# An antibody Fv against a DUF5625 protein

Our target is a DUF5625 domain-containing protein from Thermaceae.

Target sequence: MRTLLILAVLLGGLYLYAENFGLAIGAPPFIPVYYWKYTGTATKQLRVSGIADSVKIMLSGGLSEGSVTIELRQGGQLVSTPKTYTGTFKDQLQYRVSPGLYDIVFRIERAKGSVRYDWVSTKFDPY

Starting Fv, with heavy chain (HC) and light chain (LC) each numbered sequentially: VH: EVQLQQSGTVLARPGASVKMSCKASGYTFTNYNMHWVKQRPGQGLEWIGTIVPENGHASYNQKFKGKAKLTAVTSASTAYMEVSSLTNEDSAVYYCTRFSYIRHSYTSYWGQGTSVTVSS VL: DVLMTQTPLSLPVSLGDQASISCRSSQSLLDDDGNNYLEWYLQKPGQSPKLLIYKASNRASGVPDRFSGSGSGTDFTLKISRVEAEDLGVYYCFQYYDYLTFGGGTKLEIK

Every structure and outcome here is a computational prediction, and none comes from an assay.

## HC R103K

With HC R103K, the predicted grip on the target neither tightens nor loosens. This CDR-H3 arginine only grazes target D125 and Y127, and the lysine keeps the positive charge but finds no stable partner. There seems to be little to lose here, and the starting Fv remains our working design.

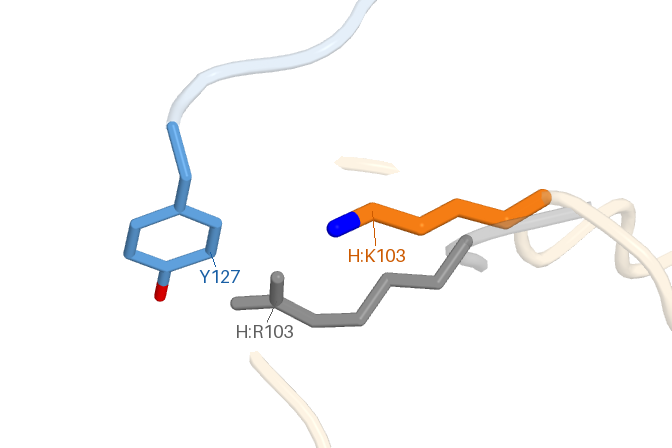
HC R103K near target Y127, with the old side chain in gray, the new one in orange and target residues in blue. The close-ups each come from a single predicted structure, whose polar contacts are dashed; the text goes by what most predictions agree on, which may be fewer bonds.

## HC N31Y + F99I + Y106H

Next comes HC N31Y + F99I + Y106H, and predicted engagement improves. In CDR-H1, N31 rests against target F124 and P126. The tyrosine keeps those contacts, reaches target Y127 and gains a backbone hydrogen bond to target R96. In CDR-H3, both replacements give up packing on target I51, while HC R103 gains a salt bridge to target D125.

An aromatic ring plausibly suits that patch of phenylalanine, proline and tyrosine, but we cannot divide the credit from this variant. All three mutations enter the working design.

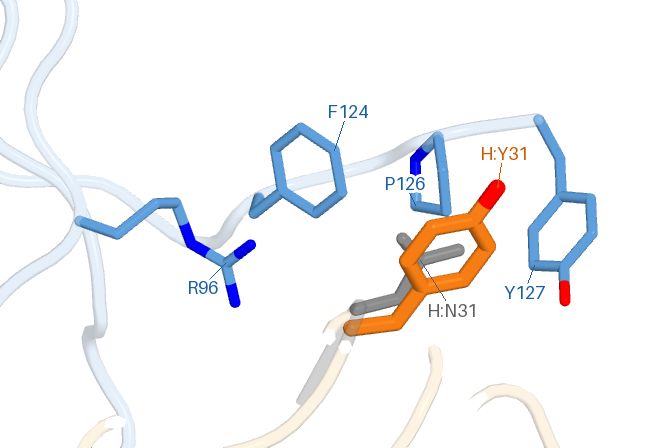
HC N31Y with target R96, F124, P126 and Y127.

## HC Y31H + S59A + LC Y96R

We check HC Y31H + S59A + LC Y96R, and the prediction is a major downgrade. No reliable pose emerges, so we can only ask what the old residues supply. HC Y31 covers the aromatic patch, and HC S59, in CDR-H2, hydrogen-bonds to target S98 and the P99 backbone. LC Y96, in CDR-L3, lies against target G50 and I51, its backbone bonded to that of G50.

Alanine lacks serine's hydroxyl, and arginine would put a charge beside a nonpolar side chain. Any of the mutations could be responsible, and we keep none.

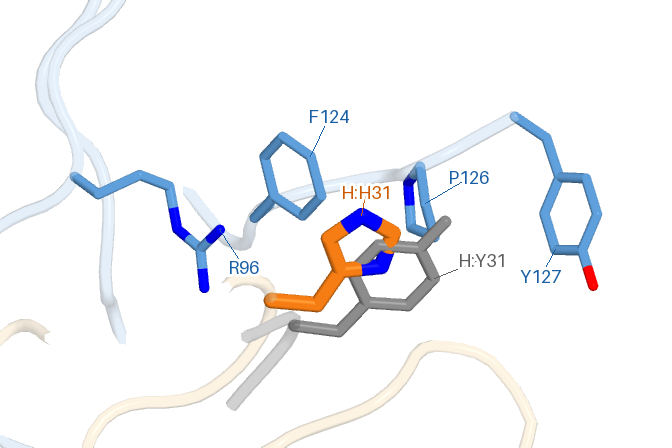
HC Y31H with target R96, F124, P126 and Y127.

## HC Y101L

With HC Y101L, predicted binding weakens. The CDR-H3 tyrosine brushes target I51 and K123, whereas leucine brushes only K123. Such faint contacts do not explain the loss well, though leucine's shorter reach and lack of a polar group may matter. Tyrosine stays.

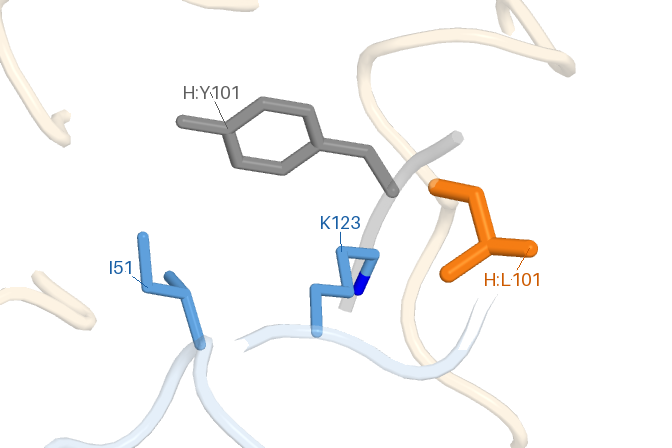
HC Y101L with target I51 and K123.

## HC H57L + Y101Q

HC H57L + Y101Q is likely neutral for binding, relative to the working design. In CDR-H2, histidine sits against target V79, and leucine extends that contact to target V97 and Y102, a sensible setting for a hydrophobic side chain. HC S59 also gains packing on target P99. Glutamine at HC 101, like leucine before it, only skims target K123.

Perhaps a gain at 57 cancels a loss at 101, or perhaps glutamine is simply tolerated. We carry neither forward.

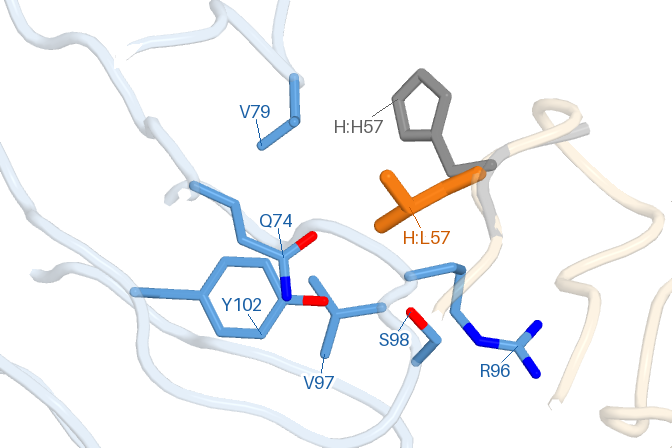
HC H57L with target V79, V97, Y102 and their neighbors.

## HC Y31G

It would seem that HC Y31G leaves predicted affinity lower. Glycine retains the backbone hydrogen bond to target R96 but has no side chain to lay on target F124, P126 and Y127. A new salt bridge from HC E54 to target R96 does not make up the difference. Because this mutation comes alone, we can infer that the tyrosine side chain contributes, and we keep it.

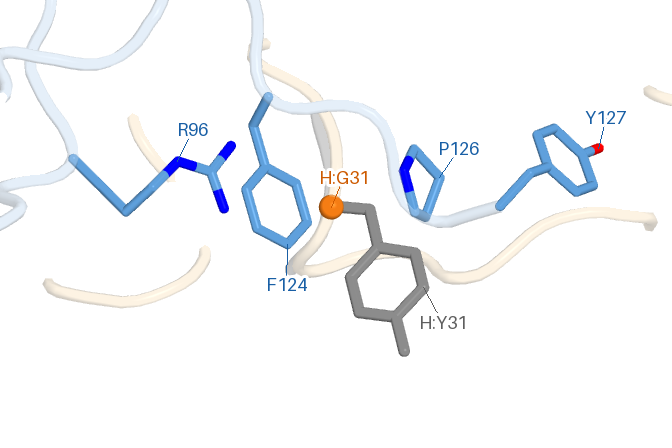
HC Y31G with target R96, F124, P126 and Y127.

## LC Y96W + Y97F + Y99D

With LC Y96W + Y97F + Y99D, the modelled grip loosens sharply, and the complex has no trustworthy pose. In the working design, these CDR-L3 tyrosines meet different stretches of the target: Y96 covers G50 and I51, Y97 grazes S49, and Y99 rests on P99 and G100. Tryptophan may be too bulky, or aspartate a poor partner for proline, but the effects cannot be separated. We leave this variant behind.

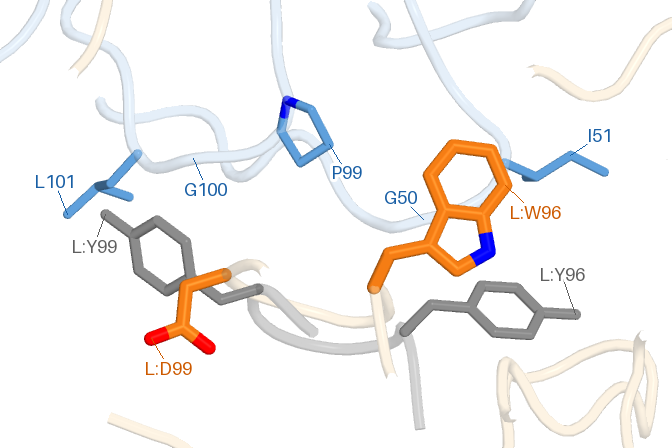
LC Y96W and Y99D with target G50, I51, P99, G100 and L101.

## HC T50I + E54D + N55Y

For HC T50I + E54D + N55Y, predicted engagement is greatly reduced, again without a dependable pose. Before these CDR-H2 mutations, T50 touches target S98 and P99, E54 lies along target R96, and N55 hydrogen-bonds to the backbone of that arginine. Aspartate shortens the acidic side chain, while isoleucine and tyrosine add bulk. A close polar fit may be disrupted, and the working design stands.

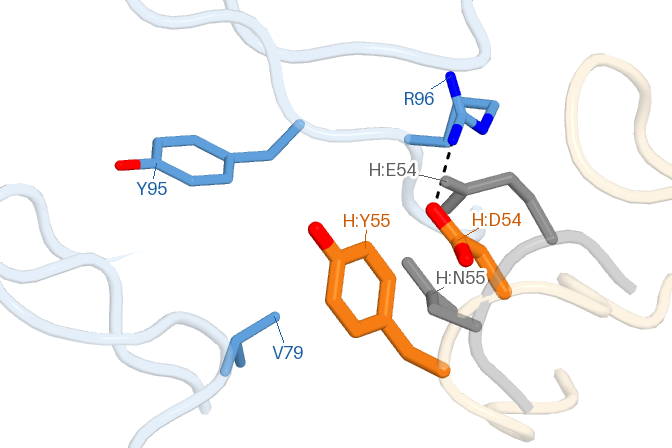
HC N55Y and E54D with target V79, Y95 and R96.

## HC S105I + LC Y37G

We run HC S105I + LC Y37G, and it looks like an upgrade in predicted binding. Position 105 in CDR-H3 makes no lasting target contact as either residue, and glycine in CDR-L1 gives up the tyrosine's packing on target S49.

The gains appear elsewhere, around target K123: HC Y31 forms a backbone hydrogen bond to it, and HC Y32 and I102 settle against it. The loops may be repositioning, though we cannot say which mutation drives that. Both join the working design.

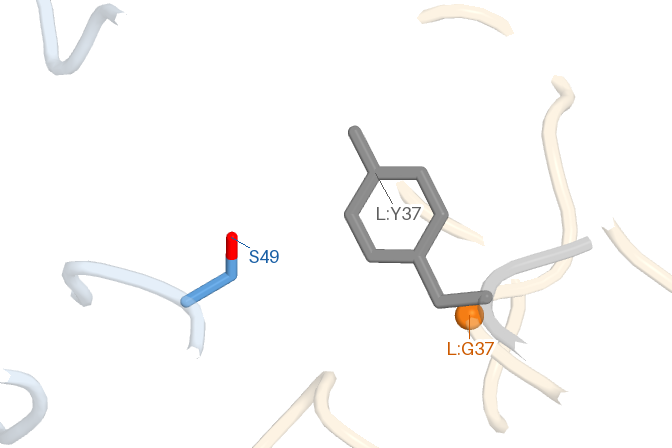
LC Y37G with target S49.

## LC Y97A

With LC Y97A, predicted binding holds steady. By now the tyrosine both packs against and hydrogen-bonds to target R47, while alanine only grazes R47 and S49. Meanwhile, HC Y31 regains contact with target Y127. An attractive interaction can apparently be dispensable, but with no gain we retain the tyrosine.

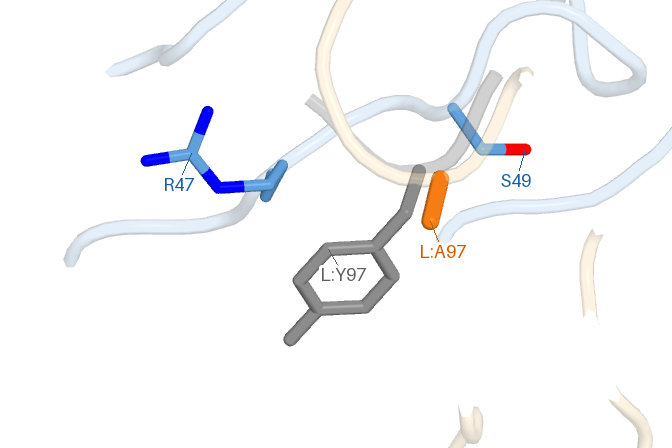
LC Y97A with target R47 and S49.

## HC S59H

HC S59H is predicted to be beneficial for binding. Serine's hydrogen bonds to target S98 and P99 disappear, and histidine only lightly touches those residues and target Q74. HC T50 also loses its packing on target S98, HC H57 its packing on V79, and HC R103 a hydrogen bond to the Y127 backbone.

In exchange, HC I99 now contacts target I51, and HC Y101 packs against target K123 and hydrogen-bonds to its backbone. The histidine's own contacts do not explain the gain, so it may act by shifting the fit toward CDR-H3. We carry it forward.

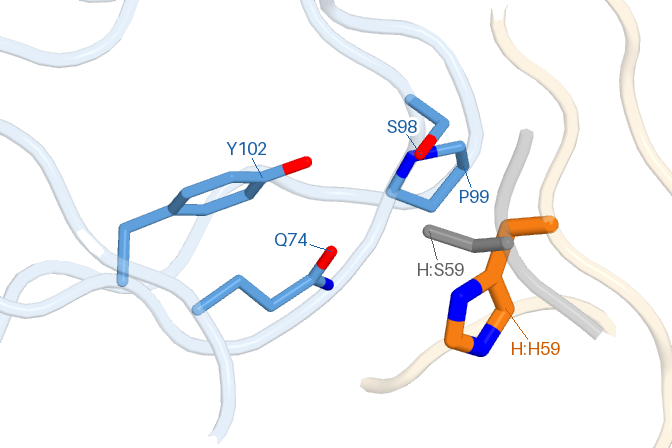
HC S59H with target Q74, S98, P99 and Y102.

## HC Y31T + Y32D + LC F94G

HC Y31T + Y32D + LC F94G would seem to leave predicted affinity far lower, with no credible pose. The HC tyrosines normally cover target K123, F124 and P126, and LC F94, in CDR-L3, just reaches target I51. Removing these rings could cost both interface packing and support for the loops. That fits the Y31G result without singling out a cause, and we discard the variant.

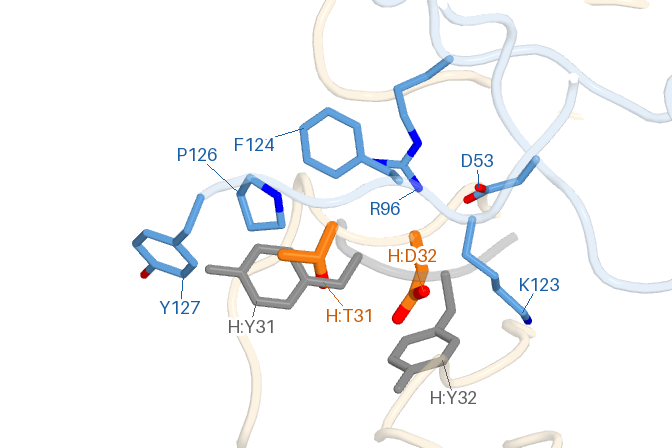
HC Y31T and Y32D with target D53, R96, K123, F124, P126 and Y127.

## HC N33D + LC Y96N

With HC N33D + LC Y96N, the computed grip loosens drastically, and the pose is uncertain. HC N33, in CDR-H1, hydrogen-bonds to the backbone of target V97. Aspartate has a similar shape, but it is charged and cannot donate a side-chain hydrogen bond. Asparagine at LC 96 removes the ring that covers target G50 and I51. Either could hurt, and neither is kept.

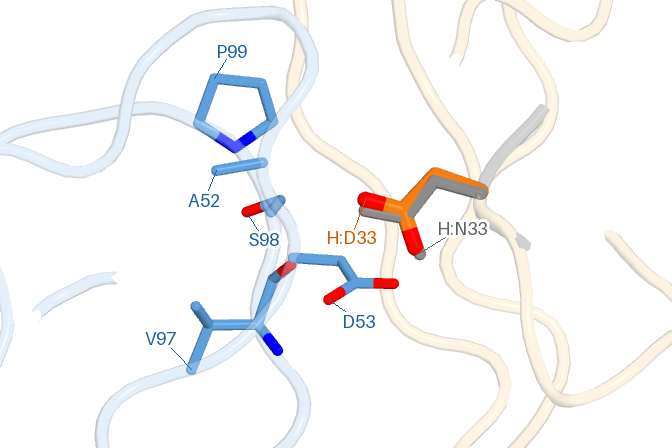
HC N33D, laid onto the working design's pose, with target A52, D53, V97, S98 and P99.

## LC Y96G + Y97F + L100H

For LC Y96G + Y97F + L100H, predicted engagement falls steeply, and no convincing pose remains. The original Y96 and L100 both press on target G50, while Y97 contacts target R47. Since position 97 tolerates alanine, suspicion falls more on the other mutations, which may spoil the snug fit around the target's glycine. The working design is unchanged.

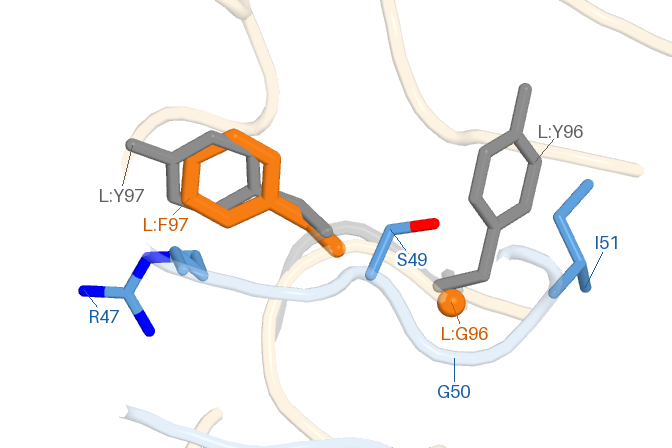
LC Y97F and Y96G, laid onto the working design's pose, with target R47, S49, G50 and I51.

## LC Y99E

We check LC Y99E, and the prediction looks like a wash. Glutamate abandons the tyrosine's packing on target P99 and G100 and only brushes target G50. HC H59 gains packing on target P99 and LC F94 on target I51, while HC H35 loses a hydrogen bond to the target G50 backbone. Neighbors may be compensating, which suggests that this ring is replaceable. We stay with tyrosine.

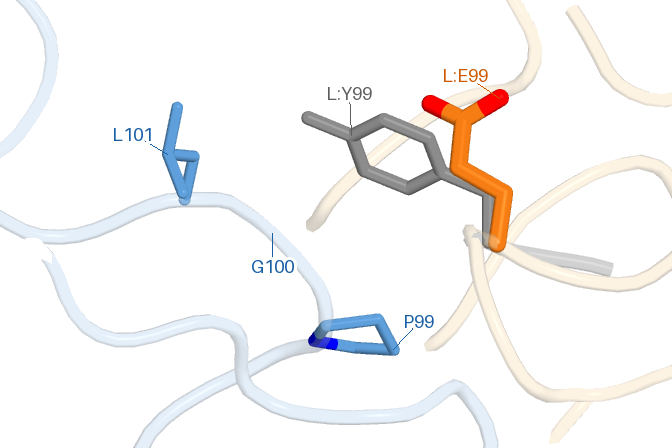
LC Y99E with target P99, G100 and L101.

## The overall best design

The best design carries HC N31Y + S59H + F99I + S105I + Y106H and LC Y37G. It is predicted to bind far better than the starting Fv, and its interface is modelled with confidence.

Final sequence: VH: EVQLQQSGTVLARPGASVKMSCKASGYTFTYYNMHWVKQRPGQGLEWIGTIVPENGHAHYNQKFKGKAKLTAVTSASTAYMEVSSLTNEDSAVYYCTRISYIRHIHTSYWGQGTSVTVSS VL: DVLMTQTPLSLPVSLGDQASISCRSSQSLLDDDGNNGLEWYLQKPGQSPKLLIYKASNRASGVPDRFSGSGSGTDFTLKISRVEAEDLGVYYCFQYYDYLTFGGGTKLEIK

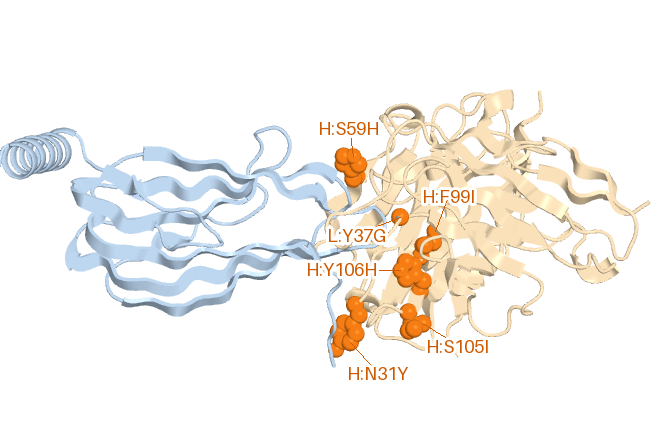
The whole final complex, with the target in pale blue, the binder in pale orange and side chains that differ from the start as orange spheres.

## What this target wants

The predictions favor a binder that covers the target's K123–Y127 loop. That means a large aromatic side chain at HC 31 against F124 and P126, tyrosines at HC 32 and 101 beside K123, and a positive charge at HC 103 near D125. Histidine is preferred to serine at HC 59, apparently for its effect on the wider fit.

Along target R96–P99, the modelled interface uses asparagines at HC 33 and 55 to bond to the backbone, valine at HC 52 for packing, and glutamate at HC 54 to pair with R96. Around target G50 and I51, it uses LC Y96, LC L100 and HC I99, while LC D98 pairs with target R47. These preferences are less certain, because none of these positions is mutated alone.

The predictions argue against glycine at HC 31, leucine at HC 101, and changing several CDR-H2 or CDR-L3 contacts together. Every variant that replaces LC Y96 fares far worse, although always alongside other mutations. LC 97 and 99 appear to leave more room for change.